# Mutants of an antibody Fv designed against an ABM domain-containing protein from Burkholderiales

Target sequence: MITFVRRVRMRNGHFDEALRLLRQRVDYLWDQHGLKLELKIRFGGPVGEVALVSHHRDAAELEHLRQKLMFDAGSNQLLRALSEVTLAGETRDEIWMD

Starting Fv, with heavy chain (HC) and light chain (LC) each numbered sequentially: VH: EVQLQQSGAELVKPGASVKLSCTASGFTYDLDIIHWVKQRPEKGLEWIGRIFMEERDAKYDPKFQDKATITADTSSNTAYLQLSSLTSEDTAVYYCAGTYGPAFAYWGQGTTLTVSS VL: DIQMTQSPASLSASVGETVTITCRASGNIRILLAWYQQKQGKSPQLLVYNTDNLADGVPSRFSGSGSGTQYSLKINSLQPEDFGSYYCQHNFLLPRTFGGGTKLEIK

The predicted pose of the binder on its target:
């Protein structure tokens, strides 16, 4: 079991738009790829930090998904929109193993 | 060669149910989603729903949620559309479609369903 | 749910003319817009995906454009084999709704 976590910092003054776009990305990835991506808001830590969490059987499943998303126009369009309301230098990806 | 082969035309009475089939062949891989589309002569194309073939997870347009049931059999690479409580409004051609990315790149030949007394 | 409004509903044109069909979405569909051609008695066929990418085997006289909520299909130098019905469809969120269609008739 592998847990993928993407931590994102929302830009001050843009939390409502950032959360709206993050929700659309969660919905898009579910609708198009069957990916269950959980959105969590961090209490106690950097202001405006959120986490996107997903679970996978192994690293191969995660890598296969990553490659599909790299060429997915809808995913890329949402990431472009998010780049206007998030802090790119603060985005961090983590992989946790059981 | 990629093909979606649909079951043959159906003539059924109101109130009955029918189950249409769509069998995929010739795919190297990527037909993991089958969509169903309804076409009445003057109403254009209507999306009914889709199924993830391996997970057998289906989702529907709300208009069809109480009318349609989409299932799949991965061993035969076949998707099914079951329509219940048939009325004259269900008379249509029904297509299955496979995707290339999000677009409907592969279409079955269509199944004509006629609901008549 | 995102609705697609397609215009015109019907169109008559001569061979060699250029025609444009438009679709408007009720919400941003992020360039995830496809165009289909359907000839009488046949299944739909994909022409354009992701707004401006031609499907394999589609002649270069077809082109798509647009962004956000406004999209178009252009057919340059119309040929006899181009008559039929045309449909747009968004591929963003569920449901994957279609436009109402455009019937293209040759004068």
């Amino acid at each position: 079991m592998i847990t993928f976590v993407r931590r994102v910092r929302m830009r001050n003054g843009h939390f409502d738009e950032a959360l709206r776009l993050l929700r659309q990305r969660v919905d898009y990835l579910w609708d198009q790829h069957g990916l269950k991506l959980e959105l969590k808001i961090r209490f106690g830590g950097p202001v405006g930090e959120v986490a996107l969490v997903s679970h996978h059987r192994d690293a191969a499943e995660l890598e296969h998904l990553r490659q599909k998303l790299m060429f997915d126009a809808g995913s890329n369009q949402l990431l472009r929109a998010l780049s206007e309301v998030t802090l790119a230098g603060e985005t961090r990806d983590e992989i946790w193993m059981d | 060669e990629v093909q979606l082969q649909q079951s043959g035309a159906e003539l059924v009475k109101p109130g009955a149910s029918v189950k249409l089939s769509c069998t995929a062949s010739g795919f190297t891989y990527d037909l993991d989603i089958i969509h169903w589309v309804k076409q009445r002569p003057e109403k254009g194309l209507e999306w009914i729903g889709r199924i993830f073939m391996e997970e057998r997870d289906a989702k529907y347009d709300p208009k069809f949620q109480d009318k349609a049931t989409i299932t799949a059999d991965t061993s035969s690479n076949t998707a099914y559309l079951q329509l219940s409580s048939l009325t004259s409004e269900d008379t249509a051609v029904y297509y299955c479609a496979g995707t290339y990315g999000p677009a409907f790149a592969y279409w079955g030949q269509g199944t004509t369903l006629t609901v008549s007394s | 749910d995102i609705q697609m409004t397609q215009s015109p509903a019907s169109l008559s044109a001569s061979v060699g003319e250029t025609v444009t069909i438009t679709c408007r979405a009720s919400g941003n569909i992020r360039i995830l817009l496809a165009w289909y051609q359907q000839k009488q008695g046949k299944s739909p066929q994909l022409l354009v995906y992701n707004t401006d990418n031609l499907a394999d085997g589609v002649p270069s006289r077809f082109s798509g454009s647009g962004s956000g909520t406004q999209y178009s299909l252009k057919i340059n130098s119309l040929q006899p084999e181009d008559f039929g019905s045309y449909y747009c469809q968004h591929n963003f969120l569920l449901p994957r709704t279609f436009g109402g269609g455009t019937k293209l008739e040759i004068k």

All structures are computer models, and all binding effects are predicted from them rather than measured.

## HC Glu55Lys

In the model, HC Glu55Lys renders the binder stickier toward the target. Glu55, in CDR-H2, has no persistent target contact, whereas Lys55 hydrogen-bonds to the backbone of the target's loop residue Gly34. Lysine's long, amine-tipped side chain can donate to a backbone carbonyl, which glutamate cannot. This probably outweighs the loss of a salt bridge between HC Asp32 and target Lys68. The mutant becomes the parent.

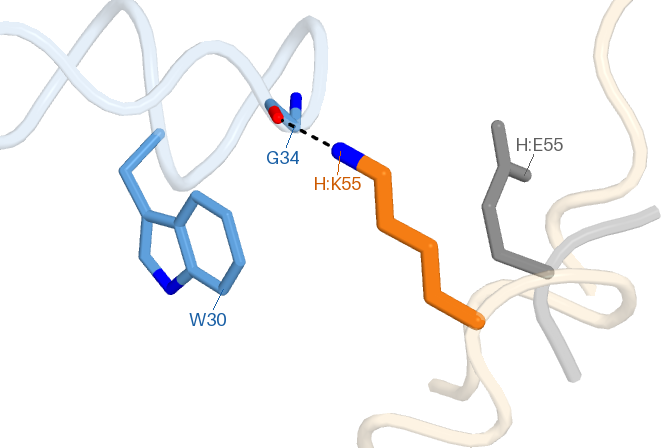
HC Glu55Lys beside target Trp30 and Gly34, with the old side chain in gray, the new one in orange and target residues in blue. Here and below, any dashes link polar atoms that lie close in one sampled model; the text goes by what most predictions agree on, which may be fewer bonds.

## LC Arg30Lys and LC Phe92Tyr

Introducing LC Arg30Lys and LC Phe92Tyr greatly lowers the predicted affinity. In the parent, Arg30 (CDR-L1) hydrogen-bonds to target Gln24 and lies against Gln77 and Leu78, while Phe92 (CDR-L3) rests on Gln24, Tyr28 and Leu78. The mutant has no reliable modelled pose, so its contacts cannot explain the loss or assign it to either mutation. The parent is kept.

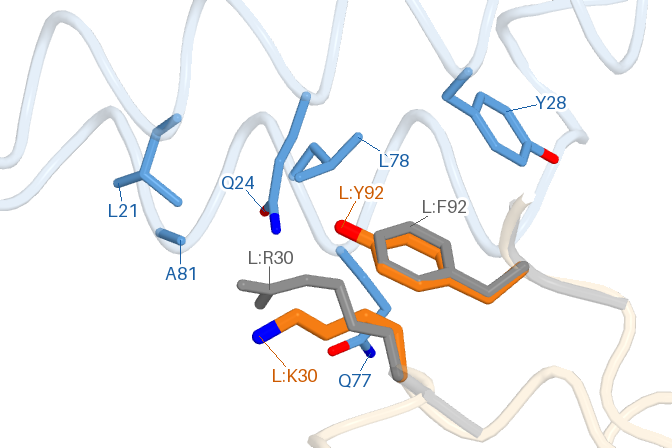
LC Arg30Lys and Phe92Tyr overlaid on the parent's pose, with target Gln24, Tyr28, Gln77 and Leu78.

## HC Asp32Glu and HC Pro102Thr

Together, HC Asp32Glu and HC Pro102Thr push predicted binding upward. Glu32, in CDR-H1, is one methylene longer than aspartate and restores the salt bridge to target Lys68. In CDR-H3, Pro102 only grazes target Gln32, whereas Thr102 packs against both Tyr28 and Gln32. HC Ile33 also comes to rest on target Gln32. Either mutation could account for the gain, and both are carried forward.

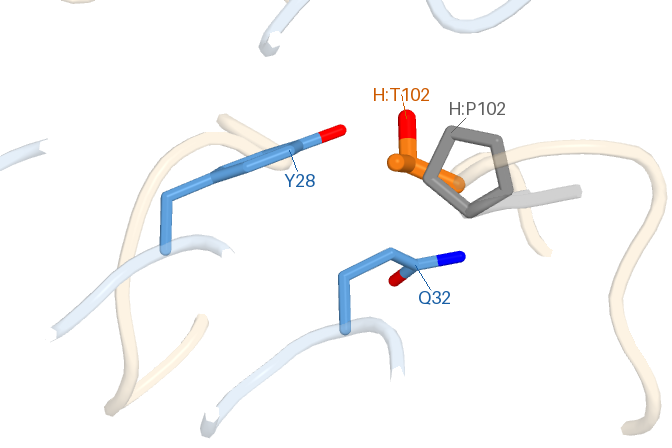
HC Pro102Thr with target Tyr28 and Gln32.

## LC Leu93Phe

As modelled, LC Leu93Phe leaves the binder about as sticky as the parent. Leu93 lies against target Asp27 and Tyr28, but the larger ring merely brushes Gln24 and Gln32. The backbones of LC Asn91 and Phe92 gain hydrogen bonds to target Gln32, while HC Ile33 and Gly101 lose contact with it and HC Asp57 leaves target Trp30. These shifts appear to cancel, and Leu93 stays.

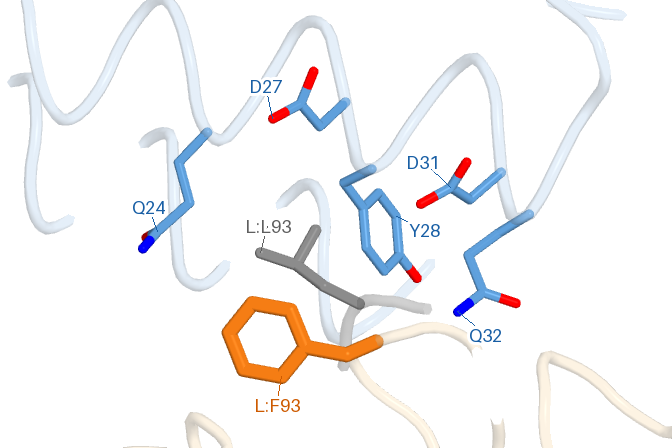
LC Leu93Phe with target Gln24, Asp27, Tyr28 and Gln32.

## HC Phe52Arg

Introducing HC Phe52Arg lowers the computed affinity. Phe52, in CDR-H2, covers target Gln32, His33 and Gly34. Arginine hydrogen-bonds to the backbone of Trp30 and Asp31 but keeps only the packing on Gly34. HC Arg50 also replaces HC Lys59 as the salt-bridge partner of target Asp31, and LC Arg30 loses its bond to target Gln24. The new polar contacts seem a poor substitute for the ring's broad coverage, and Phe52 is retained.

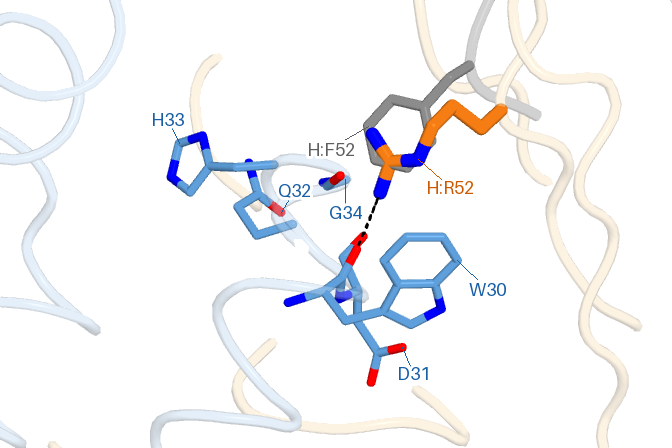
HC Phe52Arg with target Trp30, Asp31, Gln32, His33 and Gly34.

## LC Phe92Thr

LC Phe92Thr pushes predicted binding sharply downward. Phenylalanine spans target Gln24 and Tyr28 on one helix and Leu78 on another. With threonine, no dependable pose emerges, so its contacts are unknown. A short, polar side chain presumably cannot fill this space, and the single mutation shows that the position matters in its own right. The parent is unchanged.

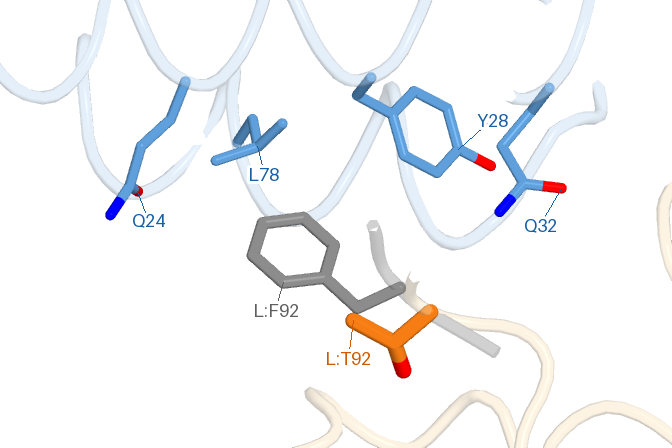
LC Phe92Thr with target Gln24, Tyr28, Gln32 and Leu78.

## LC Leu94His

In the model, LC Leu94His makes the binder no more or less sticky. Both residues pack against target Asp31 and hydrogen-bond to it through their own backbone, an interaction that needs no particular side chain. HC Ile33 slips off target Gln32 and HC Arg50 loses its bond to the backbone of target Asp31, at little apparent cost. The mutation is not adopted.

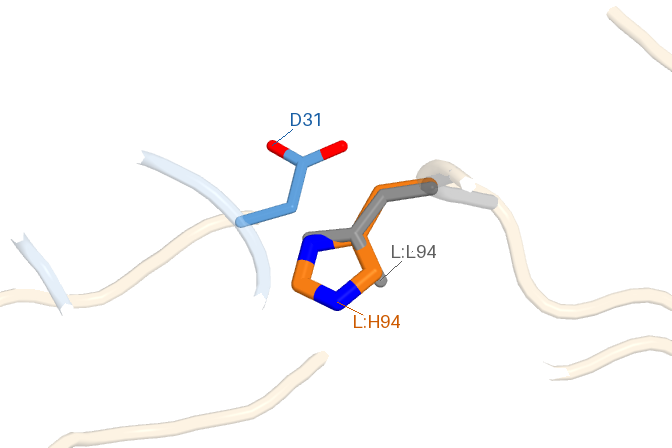
LC Leu94His with target Asp31.

## LC Arg30Phe and LC Leu94Asp

Introducing LC Arg30Phe and LC Leu94Asp raises the predicted affinity. Phe30 gives up arginine's hydrogen bond to target Gln24, but keeps the packing on Gln77 and Leu78 and removes a positive charge from near target Arg20. Asp94 preserves leucine's contacts with target Asp31, although it brings like charges together.

Elsewhere, HC Arg50 trades its backbone bond with target Asp31 for a salt bridge, which may offset that repulsion. HC Lys55 settles against target Gly34, and LC Asn91 gains a backbone bond to target Gln32 as HC Ile33 and Gly101 withdraw from it. Neither mutation is tested alone, and both enter the parent.

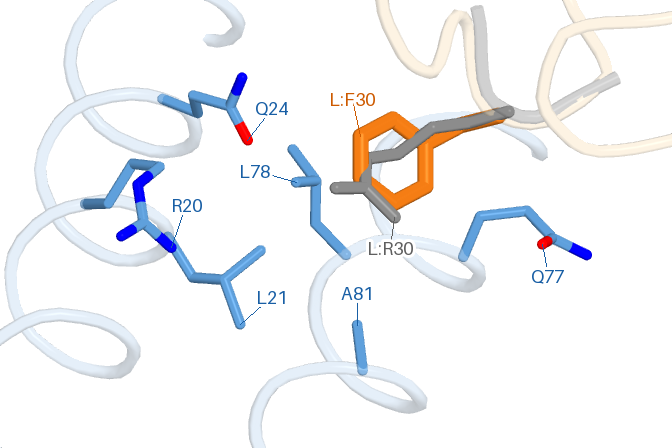
LC Arg30Phe with target Arg20, Gln24, Gln77 and Leu78.

## HC Asp57Met and LC Leu32Trp

HC Asp57Met with LC Leu32Trp pushes computed binding downward. Met57, in CDR-H2, lies on target Trp30 as aspartate does. In CDR-L1, Trp32 keeps leucine's packing on target Tyr28 and Gly74, extends to Gln32, Asp72 and Ser75, and hydrogen-bonds to Asp72. Although HC Lys55 loses its packing on target Gly34, the footprint grows, so the contacts do not readily explain the decline. Neither mutation is kept.

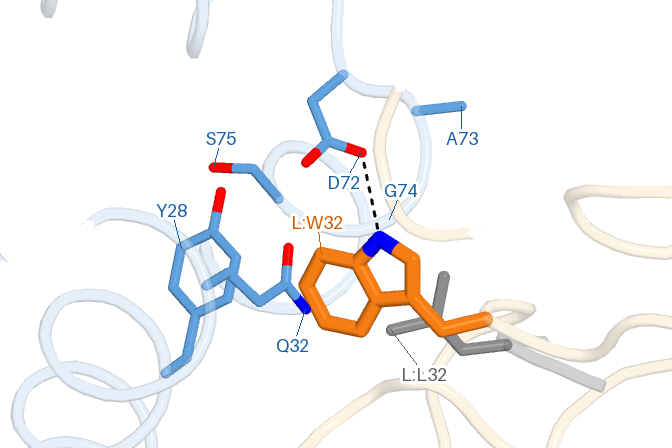
LC Leu32Trp with target Tyr28, Gln32, Asp72, Gly74 and Ser75.

## HC Leu31Ile and LC Arg96Phe

As modelled, HC Leu31Ile and LC Arg96Phe render the binder less sticky. HC position 31 has no lasting target contact with either side chain. Arg96, in CDR-L3, hydrogen-bonds to target Gln32 and the backbone of Asp31, whereas phenylalanine can only pack on Gln32. The salt bridge from HC Arg50 to target Asp31 also reverts to a backbone bond. Removing a hydrogen-bond donor from this polar patch is the likelier cause, though it is not isolated. The parent stands.

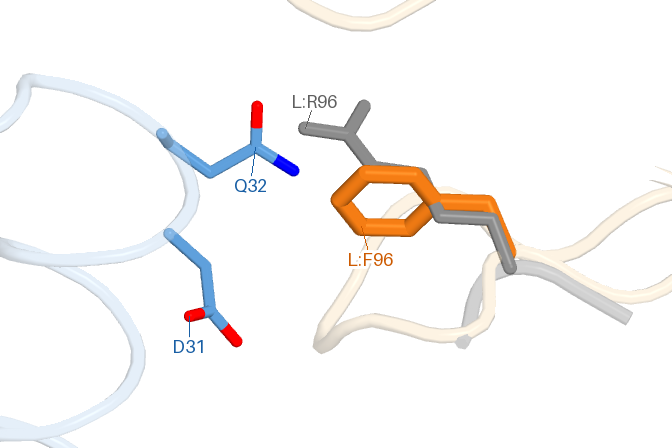
LC Arg96Phe with target Asp31 and Gln32.

## HC Phe52Tyr

Introducing HC Phe52Tyr lowers the predicted affinity. Tyrosine still lies against target His33 and Gly34 and adds a hydrogen bond to the His33 backbone, but it no longer packs on Gln32. Arginine at this position loses the same contact, suggesting that nonpolar cover over target Gln32 is worth more than added bonds to the backbone. Phe52 stays.

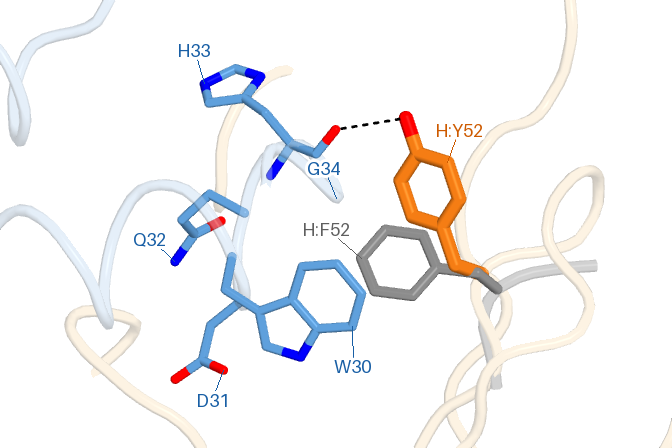
HC Phe52Tyr with target Gln32, His33 and Gly34.

## HC Met53Pro and HC Gly101Glu

HC Met53Pro and HC Gly101Glu together leave predicted binding about where it is. Position 53, in CDR-H2, makes no sustained target contact as methionine or proline. Gly101, in CDR-H3, has none in this parent, and glutamate just reaches target Phe71, which offers its charge no partner. Both positions seem peripheral here, and the mutations are set aside.

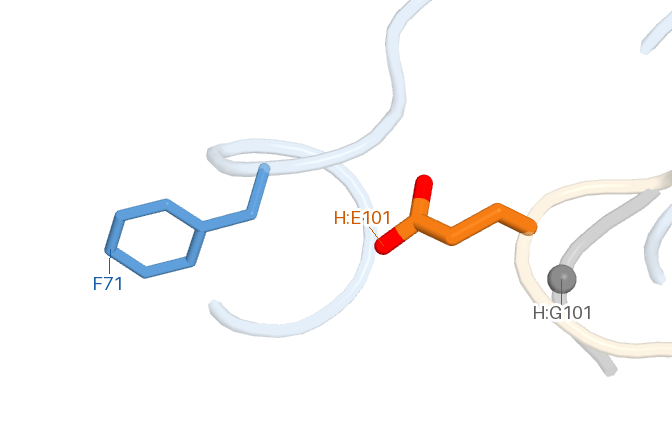
HC Gly101Glu with target Phe71.

## HC Arg50Ser and LC Leu93Gln

In the model, HC Arg50Ser and LC Leu93Gln render the binder far less sticky. Serine, short and uncharged, cannot replace the salt bridge from Arg50 (CDR-H2) to target Asp31. Gln93 abandons leucine's packing on target Asp27 and Tyr28 and only skims Asp31. HC Asp57 also leaves target Trp30, while HC Lys59 gains a bond to the Asp31 backbone. Since Phe93 gives up the same packing without a net penalty, the missing arginine is the stronger suspect, but glutamine may contribute. Both mutations are dropped.

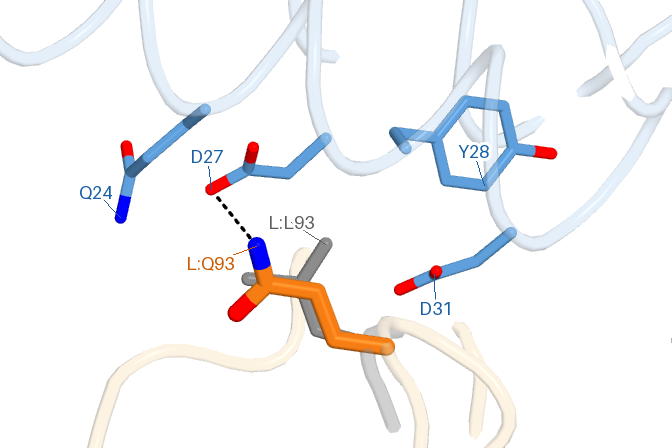
LC Leu93Gln with target Gln24, Asp27, Tyr28 and Asp31.

## LC Phe30Asp

Introducing LC Phe30Asp greatly lowers the computed affinity. Aspartate still touches target Gln77 but loses Leu78, which both phenylalanine and the original arginine reach, and it forms no salt bridge with nearby Arg20. The site appears to need a large side chain with nonpolar surface to lay against the leucine. Phe30 is retained.

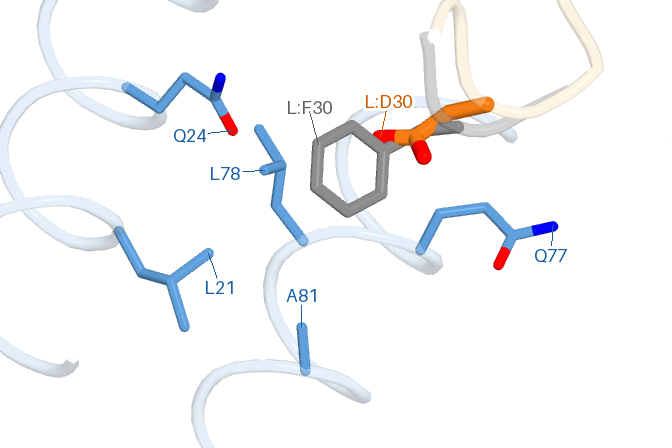
LC Phe30Asp with target Leu21, Gln24, Gln77 and Leu78.

## HC Asp30Leu

HC Asp30Leu moves predicted binding in neither direction. This CDR-H1 position has no stable target contact with either residue, which probably explains its indifference to charge. HC Lys55 loses its packing on target Gly34, as it also does in the mutants of the current parent other than HC Phe52Tyr and the HC Met53Pro and Gly101Glu pair, so that contact seems to matter little. The parent is kept.

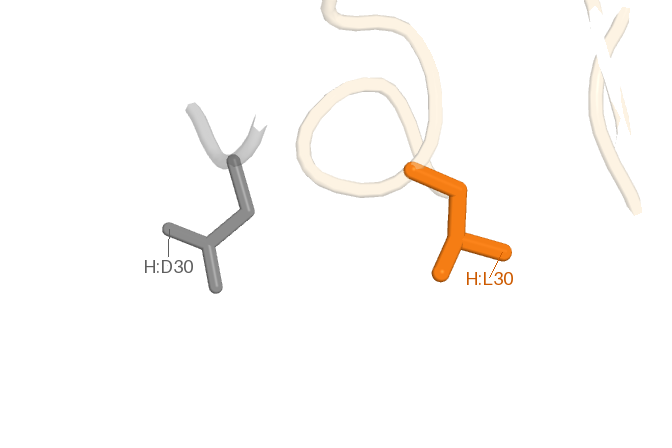
HC Asp30Leu, with the parent overlaid on the mutant's pose and no target residue near enough to draw.

## LC Leu32Glu

As modelled, LC Leu32Glu makes the binder less sticky. Glutamate keeps the packing on target Gly74 and hydrogen-bonds to its backbone, but exchanges leucine's packing on Tyr28 for a hydrogen bond. It also places a negative charge near target Asp72. Repulsion and the loss of nonpolar contact plausibly outweigh the new bonds. Leu32 stays.

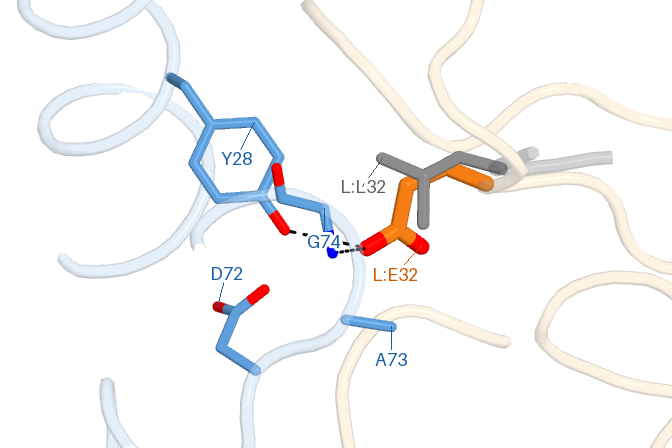
LC Leu32Glu with target Tyr28, Asp72 and Gly74.

## LC Phe92Tyr and LC Asp94Asn

Introducing LC Phe92Tyr and LC Asp94Asn sharply lowers the predicted affinity. Tyr92 stays on target Tyr28 but loses Gln24 and Leu78. Asn94 keeps aspartate's contacts with target Asp31 without the charge conflict, yet the salt bridge from HC Arg50 to Asp31 disappears. Position 94 accepts leucine, histidine and aspartate, whereas every mutant lacking Phe92 fares much worse. The tyrosine hydroxyl is therefore the more likely cause, although it is never tested alone. Neither mutation is carried forward.

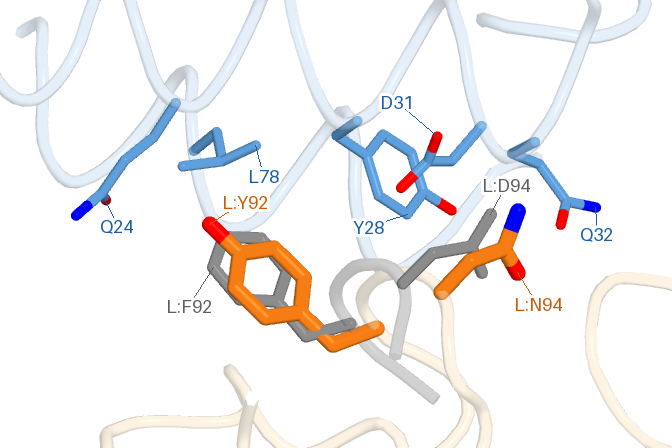
LC Phe92Tyr and Asp94Asn with target Gln24, Tyr28, Asp31 and Leu78.

## The final design and what the target favors

The best design carries HC Asp32Glu, Glu55Lys and Pro102Thr with LC Arg30Phe and Leu94Asp. It has a confidently modelled interface and is predicted to bind far better than the starting Fv, although the salt bridge from HC Glu32 to target Lys68 does not persist.

Final sequence: VH: EVQLQQSGAELVKPGASVKLSCTASGFTYDLEIIHWVKQRPEKGLEWIGRIFMEKRDAKYDPKFQDKATITADTSSNTAYLQLSSLTSEDTAVYYCAGTYGTAFAYWGQGTTLTVSS VL: DIQMTQSPASLSASVGETVTITCRASGNIFILLAWYQQKQGKSPQLLVYNTDNLADGVPSRFSGSGSGTQYSLKINSLQPEDFGSYYCQHNFLDPRTFGGGTKLEIK

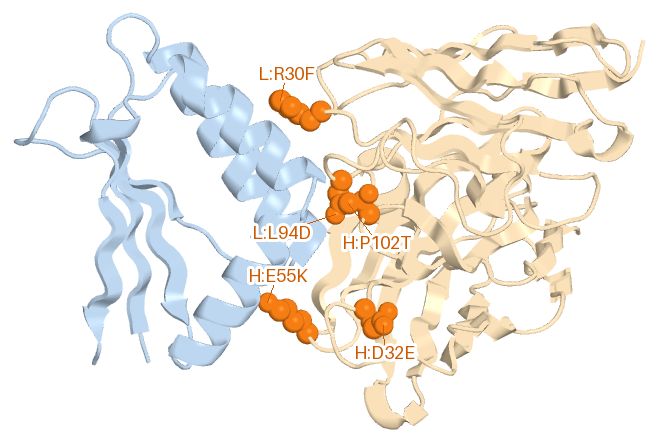
The final complex, with the target in pale blue, the binder in pale orange and side chains that differ from the start as orange spheres.

The predictions favor nonpolar side chains on the helical surface formed by target Gln24, Tyr28, Gly74, Gln77 and Leu78. LC Phe92 appears least replaceable, supported by a large residue such as phenylalanine at LC 30 and by leucine at LC 32. HC 52 likewise favors phenylalanine over target Gln32, His33 and Gly34.

Around target Asp31 and Gln32, the models favor positive charges and hydrogen-bond donors. HC Arg50 and Lys59 form salt bridges to Asp31, LC Arg96 bonds to both residues, and HC Thr102 packs on Gln32. Nearby, HC Lys55 reaches the backbone of target Gly34. LC 94 bonds through its own backbone and seems tolerant, as do the peripheral HC positions 30, 53 and 101.

The predictions argue against acidic residues at LC 30 or LC 32, against polar replacements for HC Phe52 or LC Phe92, even tyrosine, and, less conclusively, against removing HC Arg50 or LC Arg96. On this target, extra hydrogen bonds are not expected to help when they displace good nonpolar packing.